# Reshaping a minibinder for TsaE

The starting design is a 93-residue helical minibinder set against the tRNA threonylcarbamoyladenosine biosynthesis protein TsaE from the Parcubacteria group. Its structures and binding outcomes are all computed, with no experiment behind them.

Target: MQTTTHSLEEFSSEARRIASGLKASPDHATIVALSGDLGAGKTTFVQQVAAYFGIPESVTSPTFVIEKVYQLPNVGHPMSYTGLKLLIHIDAYRLKSSHDLKILGWPELIAEPSNLILIEWPERVAEAIPPQAIRISIEHIDAETRGITIVQ

Starting design: SDYDYDEEEVSKILKEIVSLIKKFSRKMLDDETSDDELEKAMKEVMDAISELYDIIGNSDDLRDQMEKDGYDSDEIGYIIFLHERVIKRRRRR

Modelled complex:
Amino acid sequence: MQTTTHSLEEFSSEARRIASGLKASPDHATIVALSGDLGAGKTTFVQQVAAYFGIPESVTSPTFVIEKVYQLPNVGHPMSYTGLKLLIHIDAYRLKSSHDLKILGWPELIAEPSNLILIEWPERVAEAIPPQAIRISIEHIDAETRGITIVQ
Amino acid sequence: SDYDYDEEEVSKILKEIVSLIKKFSRKMLDDETSDDELEKAMKEVMDAISELYDIIGNSDDLRDQMEKDGYDSDEIGYIIFLHERVIKRRRRR
Repeated sequence: MQTTTHSLEEFSSEARRIASGLKASPDHATIVALSGDLGAGKTTFVQQVAAYFGIPESVTSPTFVIEKVYQLPNVGHPMSYTGLKLLIHIDAYRLKSSHDLKILGWPELIAEPSNLILIEWPERVAEAIPPQAIRISIEHIDAETRGITIVQ
Repeated sequence: SDYDYDEEEVSKILKEIVSLIKKFSRKMLDDETSDDELEKAMKEVMDAISELYDIIGNSDDLRDQMEKDGYDSDEIGYIIFLHERVIKRRRRR
């Protein structure tokens, strides 16, 4: 499914619409794998998903560790509505291989049904991305125009 | 929750954990770090987290202590995440 957005406001609205459909699976984490060139809007997309779930501070690319972990607040919706408890943001741009993810505890992360994992640059760790991951490609078309493609 | 913990001991271990996490992070981004070196660095982090768990086993109490001690949200989020991993592993008994 492909959507073209013509402003930051439309992009943010589309990101939040996608976030509204994210719910826990019974057997595994919910994984959103974000592809797109540098500056295409991947981190902005993560910020809008985080904002949808009520995370109060601005989300930035991880700098202290490769993965940032946010506790999802129980704001406005019962826990049974989504089933998600943690948002985990990983920027794989600087990872050498999927082995680096294993050291970070990736098998435990993806096995936990209450985890929402947003991973940028999944191509760097392609072997680690399970087939059930929601794959989103963000295309920079021009200064304000983005293409958002959901490959699922 | 375990209110009777030694705050000075927790503070000392938390400083060590932050230092170990920073060391791990540098090694992870260094192309010359071997997998064995990186695994050892993560083991050092997790051993220190396990030691912290033995002193303060309640994640809500730990979060409150870290907020009181002035740790930032990145430090708190990651350390609580690892602390919960230890709790989960211990409960599998």

Binder helix 1 lies across target Phe64, Ile66 and Leu104, and helix 2 meets target His99 and Ile103. Helix 4 runs from the target's Glu67–Val69 strand to its Glu108 and Glu112. Each mutant is made from the running best and compared with it; replacements carry forward only where stated.

## p.Leu38Met, p.Glu39Phe and p.Arg89Lys

Binder Leu38 and Glu39 touch target Ile103, Glu39 hydrogen-bonds to target His99, and binder Arg89 pairs with target Glu108. Do these replacements weaken or strengthen binding?

Result: They greatly weaken predicted binding. Met38 and Phe39 still meet Ile103, but both polar links disappear, although binder Asp35 now bonds to His99. No single replacement can be blamed.

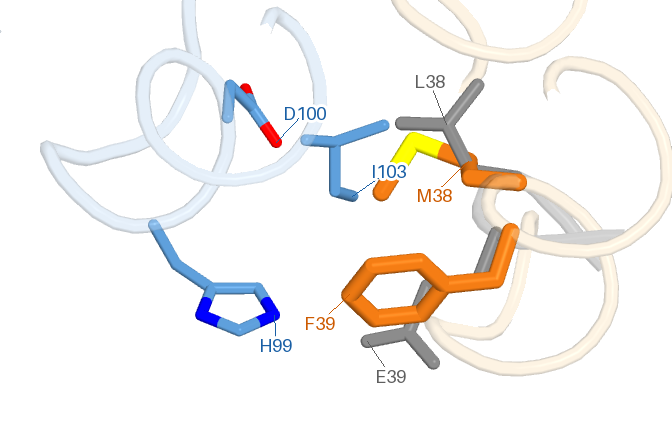
Replacements p.Leu38Met and p.Glu39Phe near target His99, Asp100 and Ile103, with old side chains gray, new ones orange and target residues blue. Each close-up shows one of several predicted models, with close polar atoms joined by dashes; the description keeps to bonds found in a majority of the models.

## p.Glu39Asn, p.Met42Ile and p.Arg85Thr

Binder Glu39 and Met42 contact target Ile103, Glu39 also bonds to His99, and binder Arg85 links target Glu108 and the Leu104 backbone. Is this mutant a gain, a loss or neutral?

Result: A predicted loss. Ile42 keeps its contact, but Asn39 and Thr85 seem too short to maintain the polar links.

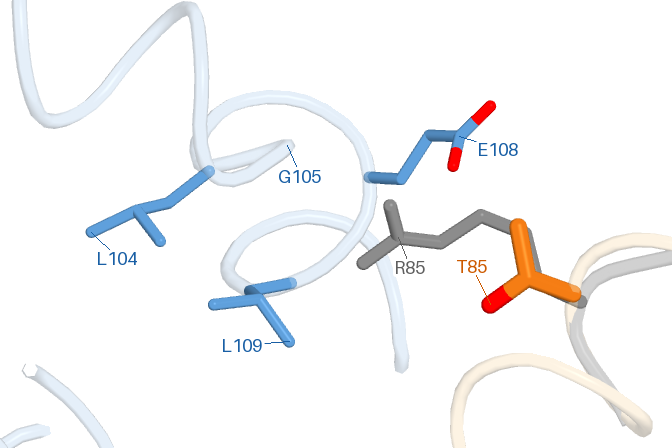
Replacement p.Arg85Thr near target Leu104 and Glu108.

## p.Ile21Val

Binder Ile21 rests against target Phe64. Tighter or looser with valine?

Result: Neither, in the model. Valine still reaches the ring, so the extra carbon appears dispensable.

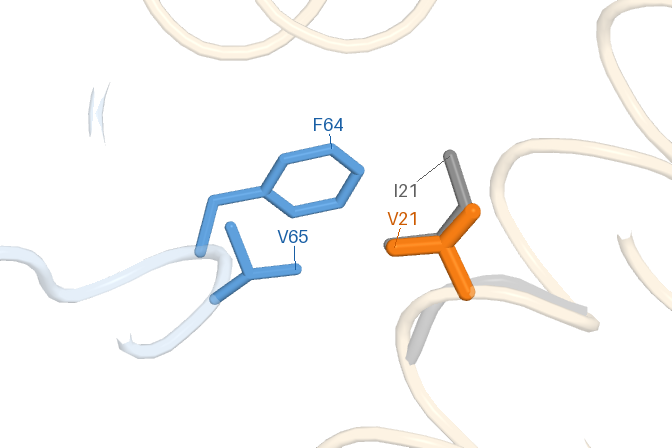
Replacement p.Ile21Val near target Phe64 and Val65.

## p.Tyr78Arg

Binder Tyr78 lies against target Val65 and Glu67, hydrogen-bonding to the latter. Does arginine weaken or strengthen binding?

Result: It sharply weakens predicted binding. Arg78 bonds to both residues' backbones but loses the packing, and binder Ser25 releases the target Phe64 backbone. Hydrogen bonds apparently cannot substitute for the ring's fit.

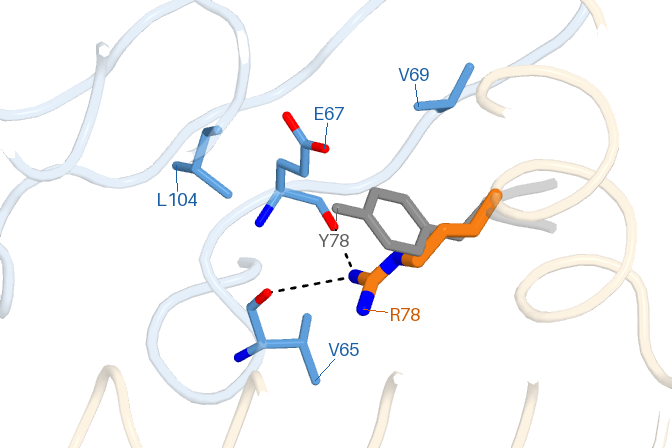
Replacement p.Tyr78Arg near target Val65 and Glu67.

## p.Phe81Tyr

Binder Phe81 covers target Val69 and Leu109. Is tyrosine a gain, a loss or neutral?

Result: Neutral, as predicted binding goes. The ring keeps both hydrophobic partners, and its hydroxyl finds no steady bond.

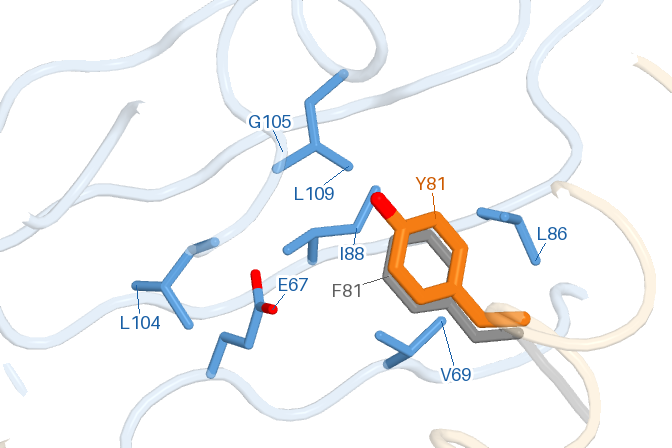
Replacement p.Phe81Tyr near target Val69 and Leu109.

## p.Tyr78Trp

Binder Tyr78 combines packing with a hydrogen bond to target Glu67. Tighter or looser with tryptophan?

Result: Looser, in the model. Trp78 retains the packing and reaches target Leu104, but lacks the Glu67 bond. Together with the arginine mutant, this suggests the site favors tyrosine's combination of ring and hydroxyl.

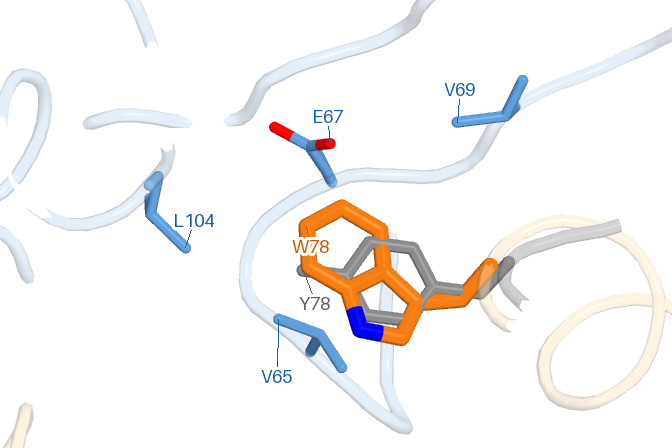
Replacement p.Tyr78Trp near target Val65, Glu67 and Leu104.

## p.Arg89Lys

Binder Arg89 forms a salt bridge with target Glu108. Does lysine alone weaken or strengthen binding?

Result: Neither; predicted binding is steady. Lys89 has no lasting partner, and binder Arg85 also loses its bridge to Glu108, so these charge pairs seem to contribute little.

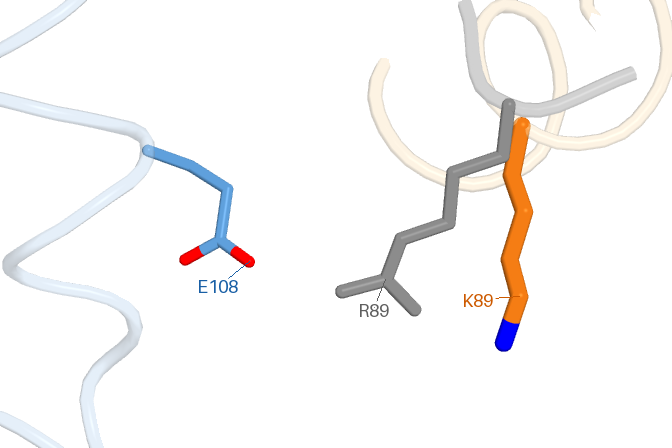
Replacement p.Arg89Lys near target Glu108.

## p.Phe24His

Binder Phe24 sits against target Ile103 and Leu104. Is histidine a gain, a loss or neutral?

Result: A predicted loss. His24 only grazes them; a smaller, polar ring probably covers this greasy patch poorly.

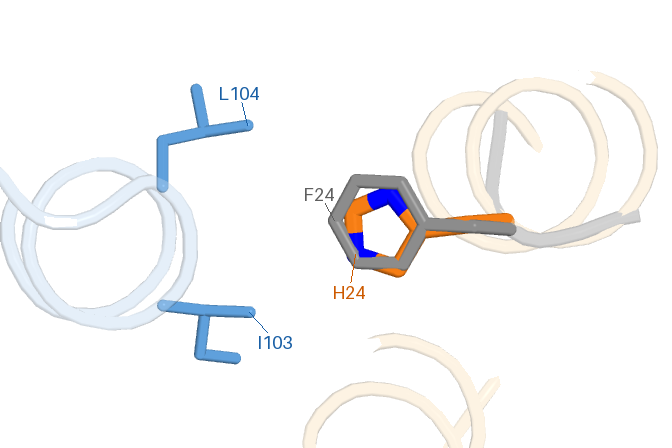
Replacement p.Phe24His near target Ile103 and Leu104.

## p.Leu29Phe

Binder Leu29 contacts target Ile66 and Arg94. Tighter or looser with phenylalanine?

Result: Neither, by the prediction. Phe29 meets the same residues, suggesting room for extra bulk but no reward for it.

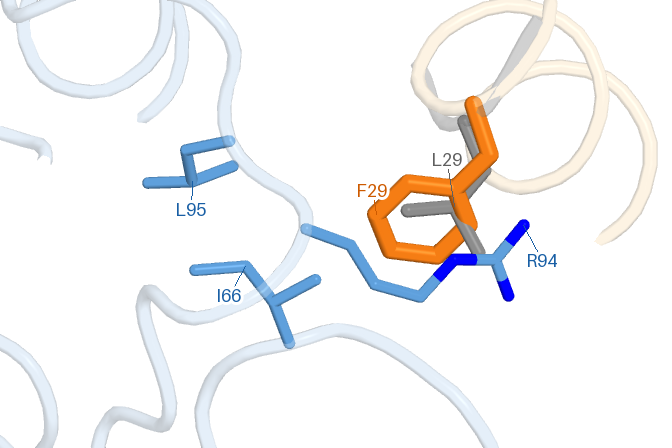
Replacement p.Leu29Phe near target Ile66 and Arg94.

## p.Met28Val

Binder Met28 nestles among target Ile66, Leu95, Asp100 and Leu104. Does valine weaken or strengthen binding?

Result: It weakens predicted binding. Val28 keeps only Ile66 of these, while its backbone bonds to target Lys96. The short, branched side chain probably underfills the space.

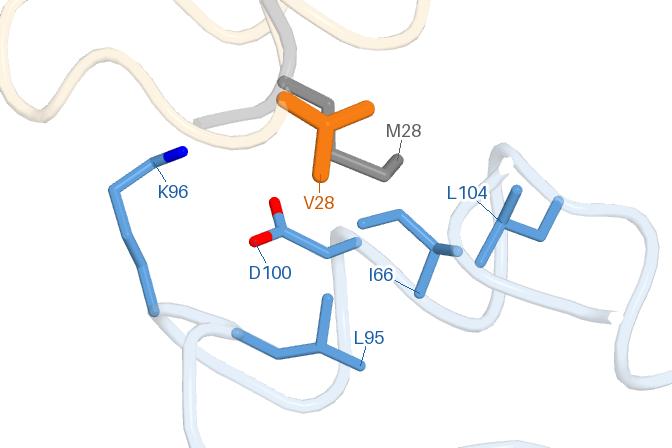
Replacement p.Met28Val near target Ile66, Leu95, Lys96, Asp100 and Leu104.

## p.Asp35Ser

Binder Asp35 touches target His99 and sits near the like-charged target Asp100. Is serine a gain, a loss or neutral?

Result: Neutral in the model. Ser35 removes the charge but merely brushes His99, so the effects may cancel or both be small.

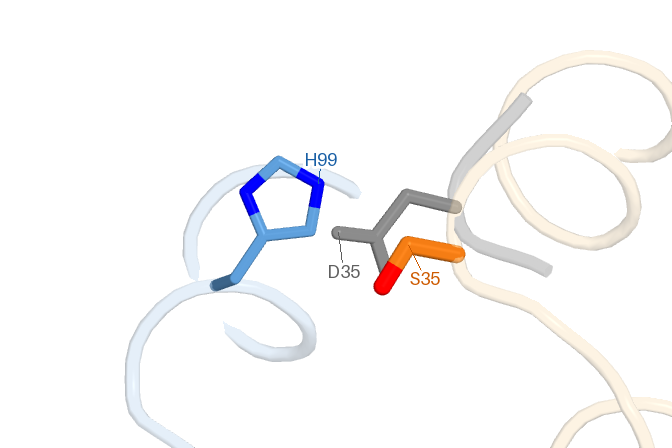
Replacement p.Asp35Ser near target His99.

## p.Asp35Gln

Binder Asp35 again starts against target His99, close to Asp100. Tighter or looser with glutamine?

Result: Neither, as computed. Gln35 keeps the His99 contact without the charge, suggesting that repulsion costs little here.

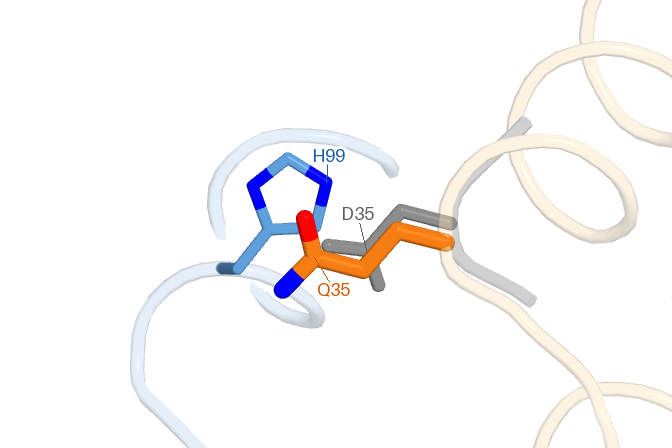
Replacement p.Asp35Gln near target His99.

## p.Glu39Phe

Binder Glu39 bonds to target His99 and leans on Ile103. Does phenylalanine alone weaken or strengthen binding?

Result: It weakens predicted binding, though less than the earlier combination containing it. Phe39 cannot make the hydrogen bond and scarcely reaches Ile103, so glutamate's length and polar tip probably both help.

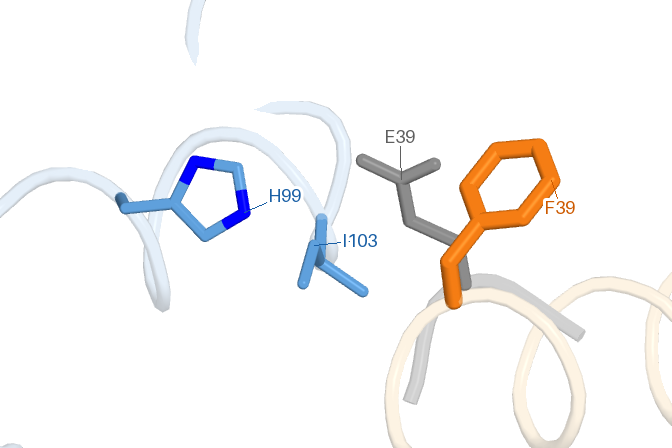
Replacement p.Glu39Phe near target His99 and Ile103.

## p.Arg63Leu

Binder Arg63, in helix 3, just skims target Gln71. Is leucine a gain, a loss or neutral?

Result: Predicted to be neutral. Leu63 has no steady target contact, but there was apparently little to lose.

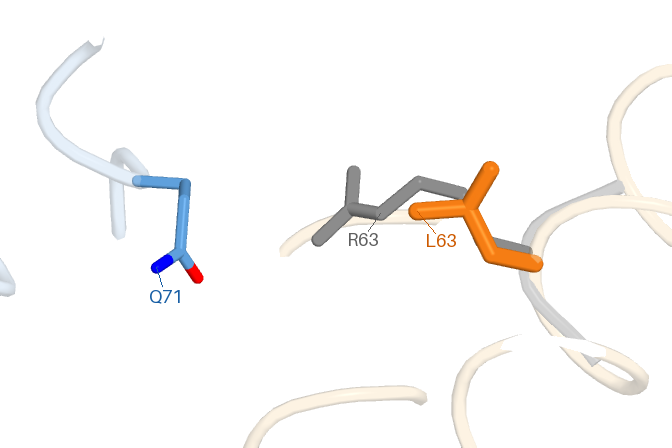
Replacement p.Arg63Leu near target Gln71.

## p.Lys23Glu, p.Asp74Glu and p.Gly77Asn

Binder Lys23 has no steady target contact, binder Asp74 pairs with target Lys68, and binder Gly77 grazes target Val69. Tighter or looser after these replacements?

Result: Tighter in the model, and all three enter the running best. Glu74 trades the salt bridge for hydrogen bonds to target Thr63 and the Phe64 backbone. Asn77 rests against Val69 and bonds to its backbone, while Glu23 makes no lasting contact. Longer polar side chains plausibly bridge a gap, but none is tested alone.

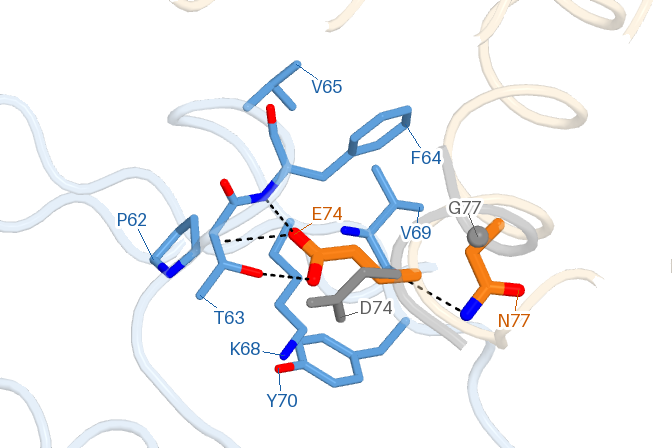
Replacements p.Asp74Glu and p.Gly77Asn near target Thr63, Phe64, Lys68 and Val69.

## p.Ser25Gln

Binder Ser25 bonds to the target Phe64 backbone and touches Val65. Does glutamine weaken or strengthen binding?

Result: It strengthens predicted binding and joins the running best. Gln25 lies against Phe64 and bonds to the Val65 backbone. Neighboring contacts shift, with binder Met28 regaining target Ile66 but leaving Leu95, so the benefit may come from reseating helix 1.

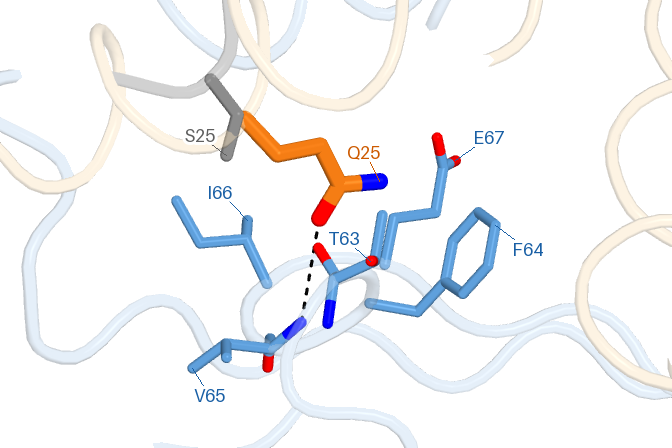
Replacement p.Ser25Gln near target Phe64, Val65 and Ile66.

## p.Ile21Val with Gln25 present

Binder Ile21 still meets target Phe64. Is valine now a gain, a loss or neutral?

Result: Neutral again in the model. Val21 keeps that contact. Binder Gln25 loses its bond to target Val65, suggesting that this bond alone does not explain glutamine's benefit.

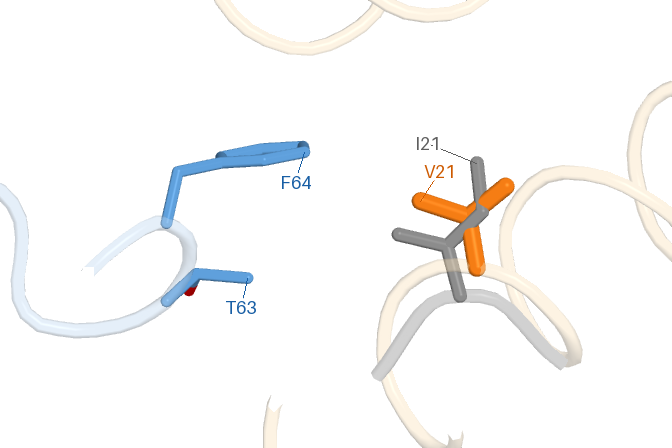
Replacement p.Ile21Val near target Thr63 and Phe64.

## p.Leu38Val

Binder Leu38 presses against target Ile103. Tighter or looser with valine?

Result: Neither, by the prediction. Contacts shift along binder helix 1, but Val38 still reaches Ile103, so a smaller hydrophobic residue seems sufficient.

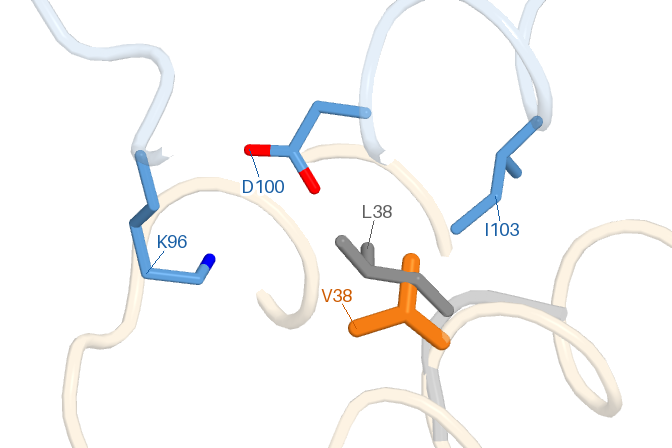
Replacement p.Leu38Val near target Asp100 and Ile103.

## The overall best

The best design carries p.Lys23Glu, p.Ser25Gln, p.Asp74Glu and p.Gly77Asn. Its predicted binding is far better than the starting design's, and its interface is modelled with confidence. Here binder Glu74 bonds to target Ser61, having shifted along the same loop.

Final design: SDYDYDEEEVSKILKEIVSLIKEFQRKMLDDETSDDELEKAMKEVMDAISELYDIIGNSDDLRDQMEKDGYDSEEINYIIFLHERVIKRRRRR

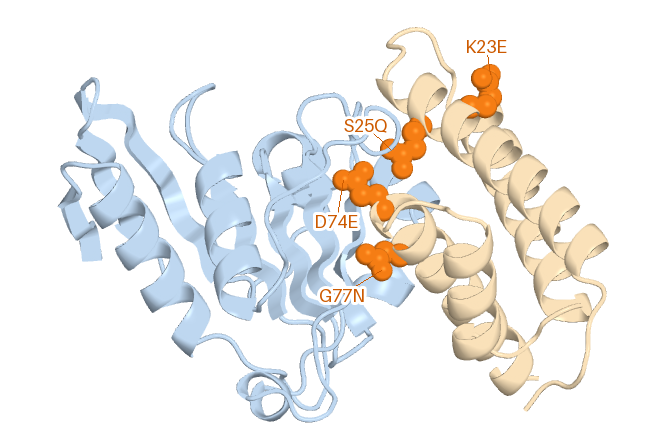
The final complex, with the target pale blue, the binder pale orange and side chains that differ from the start as orange spheres.

## What this target wants

The predictions favor substantial hydrophobic side chains over target Ile66, Ile103 and Leu104, supplied by binder Phe24 and Met28. They favor binder Tyr78 against target Glu67 and binder Glu39 against target His99. Along the target's Ser61–Val69 stretch, they favor polar side chains that reach the backbone: binder Gln25, and Glu74 with Asn77, a pair supported only in combination with Glu23.

Binder positions 21, 29, 38 and 81 tolerate the similar hydrophobic or aromatic residues tried, and changes at 35, 63 and 89 alone make little predicted difference. The models argue against shortening Met28, making position 24 polar, putting phenylalanine at 39, or exchanging Tyr78 for arginine or tryptophan.